The target is a TlpA family protein disulfide reductase from a candidate division NC10 bacterium, with this sequence: MEAWQRTVTAGMLLLGVAGSPLAQDTSPPIGLEVGLTAPAFALPDLAGNLHSLAQHRGEVVLVNFWSTWCAPCRTEMPDLQALYETYRERGFTVLAVNLNLDGHEPVEAFVAELRLTFPILLNPRKDVGRAYRVFAIPASFLLDRQGRIAHRRVGDPAWDQPQTRALVERLLAAP

The starting design is a minibinder of 70 residues: EVNKIKLGEGIYIYVDKPLDEEIIKEFKKLVEELKNKISFEEIAEAVDELAEKHGVDVYVVYDEDAEEEQ

The site on the target consists mostly of loops. Trp69, Cys70 and Pro72, together with Leu99 and Leu101, offer a largely nonpolar surface. The stretch from Phe135 to Ile137 adds hydrophobic side chains and exposed backbone, and Lys126, Arg130, Arg133 and Arg152 supply positive charge. The binder meets this site with its second helix, its third strand and a few residues nearer its N-terminus. All structures and binding effects described here are computed predictions, not laboratory measurements.

Each mutant is compared with the baseline, the best design so far, and each mutation is made in the binder.

We begin with valine 2 to leucine. Val2 lies in a loop and rests against the target's Trp69, Leu101 and Asp102. Note that this mutation is expected to weaken the complex. Leu2 keeps only Trp69, and the binder's Asp16 also loses touch with Leu101. The longer side chain probably fits this corner less well than compact valine. Val2 stays.

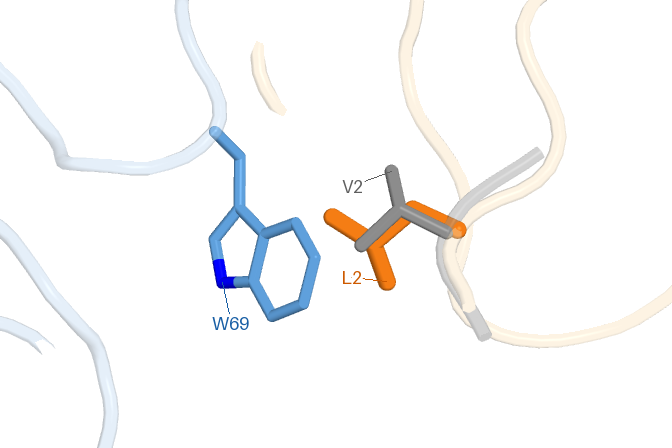
Valine 2 to leucine beside the target's Trp69, with the old binder laid onto the new pose; close-ups show the old side chain in gray, the new one in orange and target residues in blue. Throughout, dashed lines are the polar contacts of just the one model drawn; the text follows the consensus of the predictions, so the two can differ.

The next mutant combines glutamate 45 to aspartate with tyrosine 59 to glutamate. Glu45, in the second helix, forms a salt bridge with the target's Arg133 and touches Phe135. Tyr59, in the third strand, lies against the target's Trp69, Leu99 and Lys126. The prediction: a much worse binder. The complex cannot be modelled reliably, so there are no new contacts to read. A shorter acid might fall short of Arg133, and a charge among nonpolar groups would be costly, but the two effects cannot be separated. Neither mutation is kept.

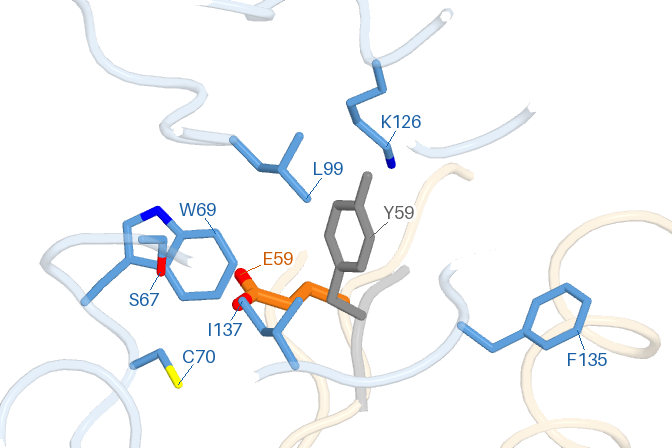
Tyrosine 59 to glutamate, laid onto the earlier design's pose, among the target's Trp69, Leu99, Lys126, Phe135 and Ile137.

Now take aspartate 48 to tyrosine. Asp48 sits in the second helix against the target's Phe135. Here the mutation keeps predicted binding about steady. Tyr48 still meets Phe135 and adds a hydrogen bond to the target's Arg130, which also gains a salt bridge from the binder's Glu52. Added contacts do not guarantee a gain, perhaps because exposed polar groups are already well satisfied by water. The baseline is unchanged.

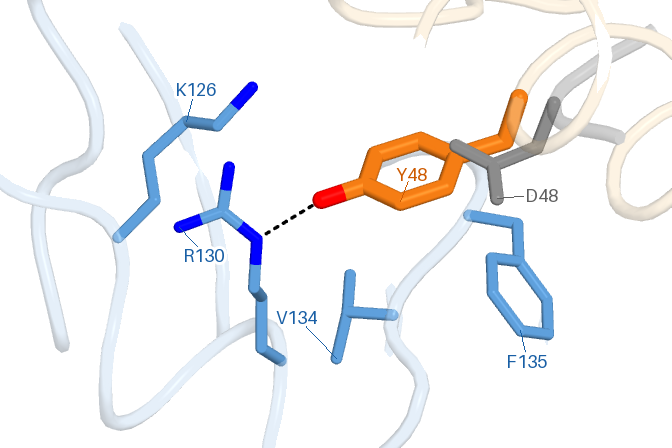
Aspartate 48 to tyrosine, near the target's Lys126, Arg130, Val134 and Phe135.

Tyrosine 59 to leucine replaces the ring that contacts the target's Trp69, Leu99 and Lys126. With this mutation, the binder is predicted to engage the target much as before. Leu59 retains Leu99 and picks up Ile137 while giving up Trp69 and Lys126. A sizeable hydrophobic side chain apparently serves here even without a ring. With no clear gain, Tyr59 remains.

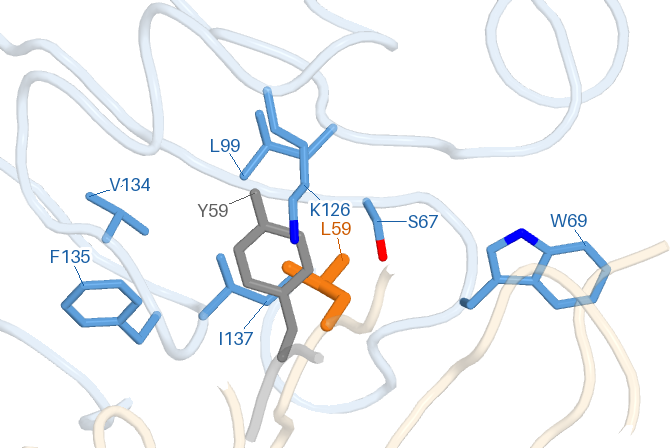
Tyrosine 59 to leucine, surrounded by the target's Trp69, Leu99, Lys126, Phe135 and Ile137.

Aspartate 63 to alanine concerns the loop after the third strand, where Asp63 touches the target's Pro72. This mutation is expected to leave the complex essentially unchanged. Ala63 touches Pro72 too, which suggests that the carboxylate contributes little. The mutation is not carried forward.

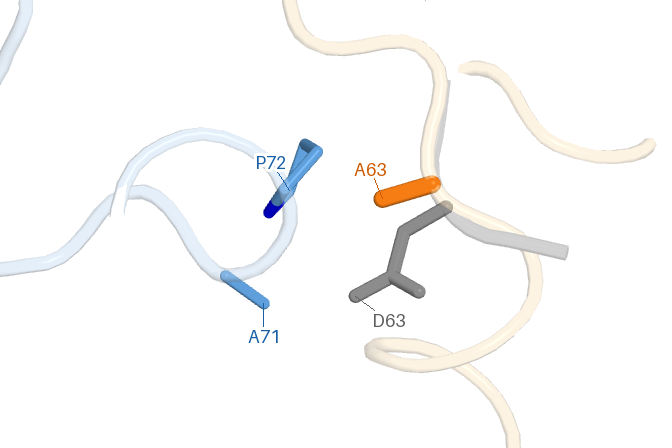
Aspartate 63 to alanine, next to the target's Ala71 and Pro72.

Valine 2 to leucine now returns alongside phenylalanine 40 to tyrosine. Val2 contacts the target's Trp69, Leu101 and Asp102, while Phe40, in the second helix, rests on its Ala136. The modelled result: a worse binder. Leu2 again holds only Trp69, and Tyr40 keeps Ala136 while reaching the target's Val154. Since leucine alone is already unfavorable, it may account for the loss, and we can say only that the tyrosine does not rescue it. Both are dropped.

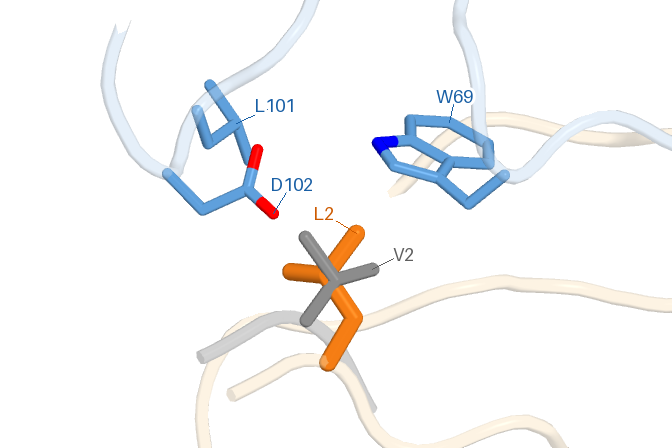
Valine 2 to leucine in the double mutant, with the target's Trp69, Leu101 and Asp102.

Consider tyrosine 62 to arginine. Tyr62 belongs to the third strand and only grazes the target's Pro72. Here the mutation raises predicted binding greatly. Arg62 likewise just brushes Pro72, and the binder's Tyr59 loses its contact with the target's Lys126. These contacts do not explain so large a gain. The mutant, with Arg62, becomes the baseline.

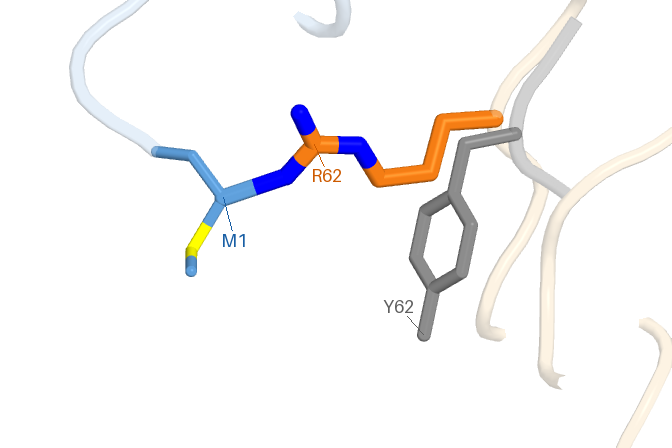
Tyrosine 62 to arginine, shown with the target's Met1.

The following mutant pairs valine 2 to alanine with glutamate 41 to alanine. Val2 sits against the target's Trp69, Leu101 and Asp102. Glu41, in the second helix, makes a salt bridge with the target's Arg152 and leans on Val154. With both shortened, the binder is predicted to bind far less readily. Ala2 has no lasting contact with the target, while Ala41 loses the salt bridge and scarcely reaches Val154. Lost packing and lost charge pairing are both plausible causes, in unknown proportion. The baseline stands.

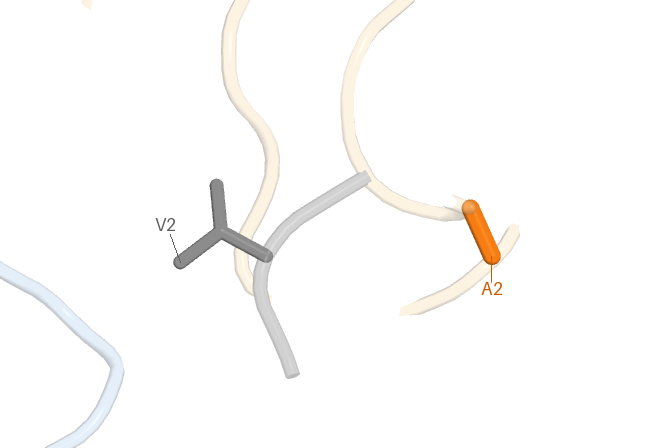
Valine 2 to alanine, with the old binder laid onto the new pose and no target residue near enough to be drawn.

Next comes tyrosine 59 to threonine. In the current baseline, Tyr59 nestles among the target's Trp69, Leu99, Leu101 and Ile137. Note that the mutation is expected to weaken the complex severely. Thr59 keeps Trp69 and Ile137 and forms a hydrogen bond to the target's Lys126, but it reaches neither leucine. Elsewhere in the binder, Val2 loses Leu101 and Glu52 pairs with the target's Arg130. Since leucine was tolerated in the starting design, the likely requirement is enough nonpolar bulk to reach Leu99, which new polar contacts do not replace. Tyr59 is retained.

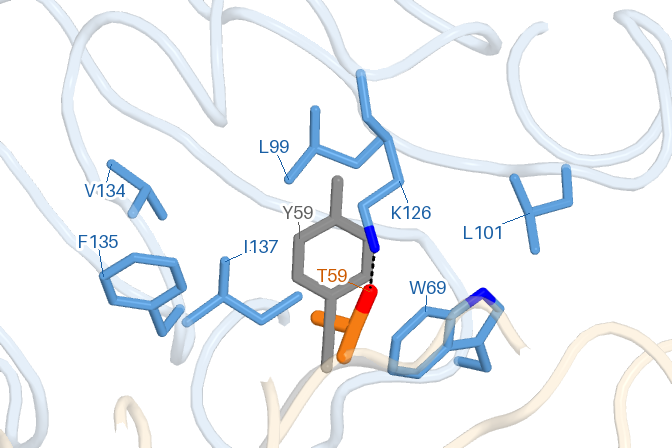
Threonine in place of tyrosine 59, among the target's Trp69, Leu99, Leu101, Lys126 and Ile137.

Glutamate 41 to tryptophan changes the residue that pairs with the target's Arg152 and touches Val154. The prediction: a far worse binder. Trp41 lies against the target's Arg133 and Val154, but the salt bridge is gone. Farther away, the binder's Tyr59 regains Lys126 and its Val2 loses Leu101, suggesting a shift in the pose. Both mutants that remove this acid fare badly, so charge seems to matter more here than bulk. Glu41 stays.

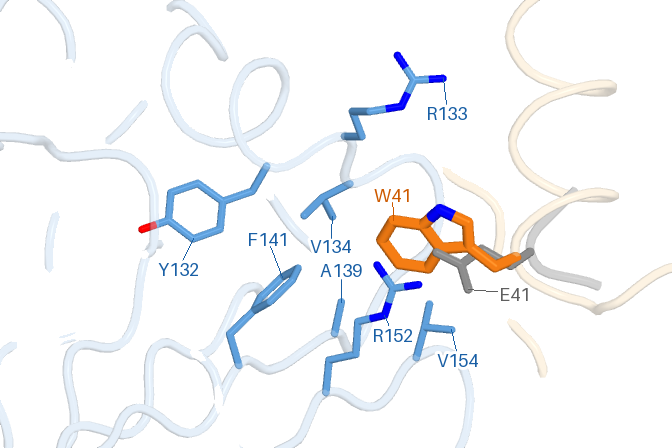
Glutamate 41 to tryptophan, near the target's Arg133, Val134, Arg152 and Val154.

We return to the residue beside the target's Phe135 with aspartate 48 to leucine. Here the mutation lowers predicted binding sharply. Leu48 still contacts Phe135, but the binder's Glu45 loses its salt bridge with the target's Arg133. Aspartate and tyrosine both carry a polar group, so a purely nonpolar side chain may suit this arginine-flanked spot poorly. Leucine is not adopted.

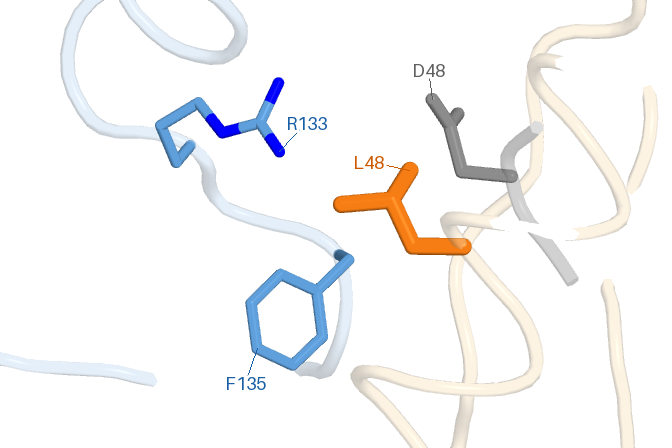
Aspartate 48 to leucine, beside the target's Arg133 and Phe135.

Aspartate 48 to histidine alters that same contact with the target's Phe135. With this mutation, the binder is predicted to bind more readily. His48 also rests on Phe135, so the contacts alone do not show why. One possibility is that a compact, polar ring meets the phenylalanine well while remaining comfortable in water, whereas tyrosine is bulkier and leucine lacks polarity. His48 joins Arg62 in the baseline.

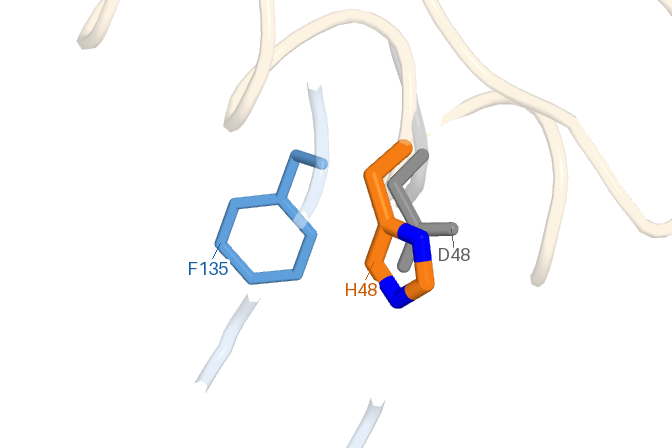
Aspartate 48 to histidine, with the target's Phe135.

Aspartate 16 to asparagine removes the charge from a loop residue that touches the target's Leu101. The mutation is expected to leave the complex about as stable as before. Asn16 makes only glancing contact with Leu101, and the binder's Asp57 loses its salt bridge to the target's Arg130. Neither interaction appears to carry much weight. Asp16 is kept.

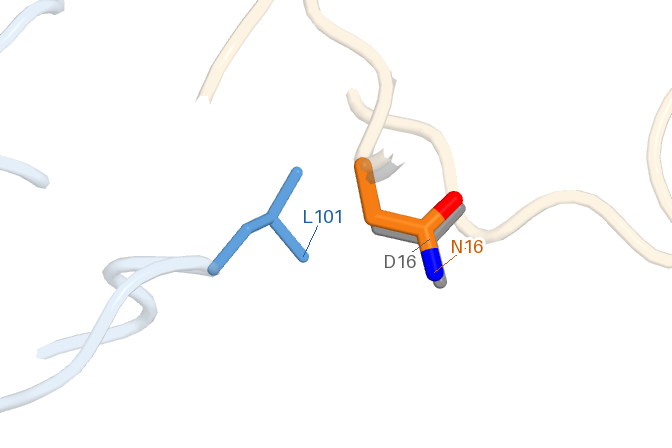
Aspartate 16 to asparagine, next to the target's Leu101.

Another mutant joins asparagine 3 to tyrosine with aspartate 57 to glutamate. Asn3, in the first strand, has no persistent contact with the target. Asp57, in a loop, forms salt bridges with the target's Lys126 and Arg130. The computed outcome: a better binder. Tyr3 also stays clear of the target, while Glu57 gives up those salt bridges and just grazes the target's Leu101. The binder's Glu52 now pairs with Arg130 instead. That pairing has appeared before without a benefit, so the contacts leave the gain unexplained, and neither mutation can be credited alone. Both enter the baseline.

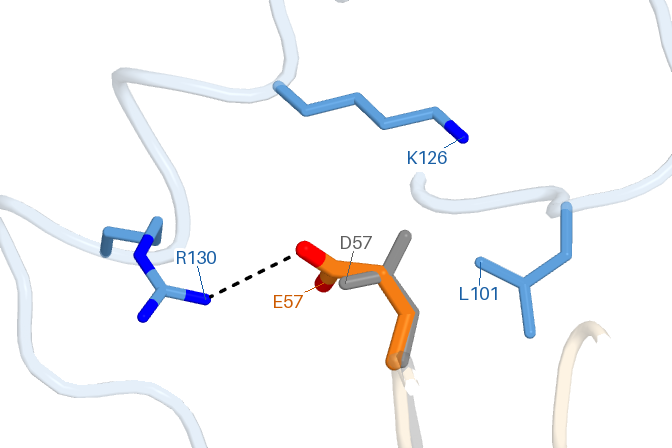
Aspartate 57 to glutamate, near the target's Leu101, Lys126 and Arg130.

Now consider tyrosine 14 to phenylalanine. Tyr14, in the second strand, lies against the target's Trp69 and makes a hydrogen bond to its backbone. Here the mutation holds predicted binding roughly steady. Phe14 keeps the packing without the hydrogen bond. The binder's Phe40 also loses contact with the target's Gly155, and its Glu52 releases Arg130. The ring at position 14 probably matters more than the hydroxyl. The baseline keeps Tyr14.

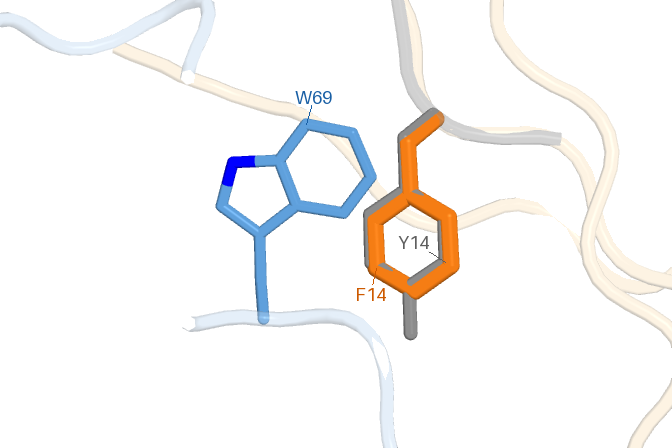
Tyrosine 14 to phenylalanine, against the target's Trp69.

Phenylalanine 40 to leucine changes a helix residue that now covers the target's Ala136 and Gly155. With this mutation, the binder is predicted to bind about as before. Leu40 reaches the same residues, and the binder's Tyr59 gains contact with the target's Phe135. This patch seems to accept an aliphatic side chain as readily as an aromatic one. Phe40 remains.

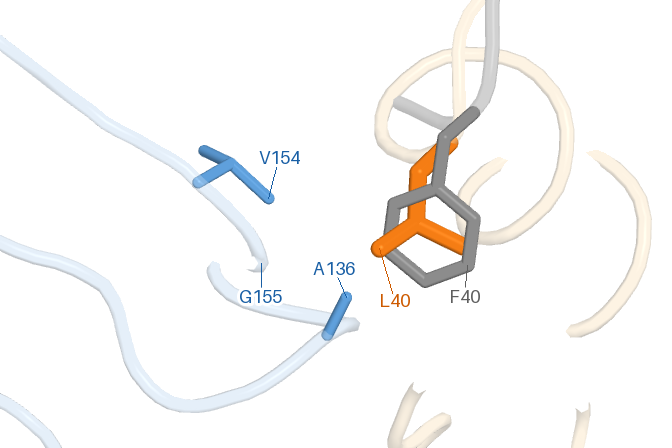
Phenylalanine 40 to leucine, beside the target's Ala136, Val154 and Gly155.

The best design overall carries asparagine 3 to tyrosine, aspartate 48 to histidine, aspartate 57 to glutamate and tyrosine 62 to arginine. Its sequence is: EVYKIKLGEGIYIYVDKPLDEEIIKEFKKLVEELKNKISFEEIAEAVHELAEKHGVEVYVVRDEDAEEEQ

It is predicted to bind far better than the starting design, and its interface is modelled with confidence. In this complex the binder's Arg62 forms a salt bridge with the target's Asp156. That could help explain the value of the arginine, although the bridge was not evident when the mutation was introduced.

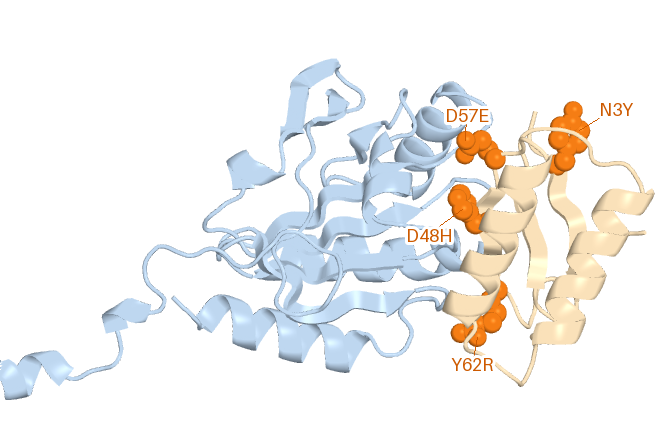
The whole final complex, with the target in pale blue, the binder in pale orange and the side chains that differ from the start as orange spheres.

What, then, does this target want from a binder? The predictions favor a strand laid along its loops, with the binder's Val60 making backbone hydrogen bonds to the target's Phe135 and Ile137, and Val61 packing against its Cys70 and Pro72. Neither valine was varied, so their role is read from the structure alone. Around the target's Trp69, Leu99 and Leu101, the predictions favor a compact valine at binder position 2, a large hydrophobic residue at 59 and an aromatic ring, with or without a hydroxyl, at 14. Phenylalanine or leucine serves at 40.

Around this nonpolar center, they favor the binder's Glu41 facing the target's Arg152, its His48 against Phe135 and its Arg62 within reach of Asp156. The binder's Glu45 pairs with the target's Arg133 and seems worth preserving, though it was never changed alone. Tyr3 and Glu57 are supported only as a pair, and binder positions 16 and 63 appear tolerant. The changes to avoid, by these predictions, are leucine at 2 or 48, a small polar residue at 59 and loss of the acid at 41.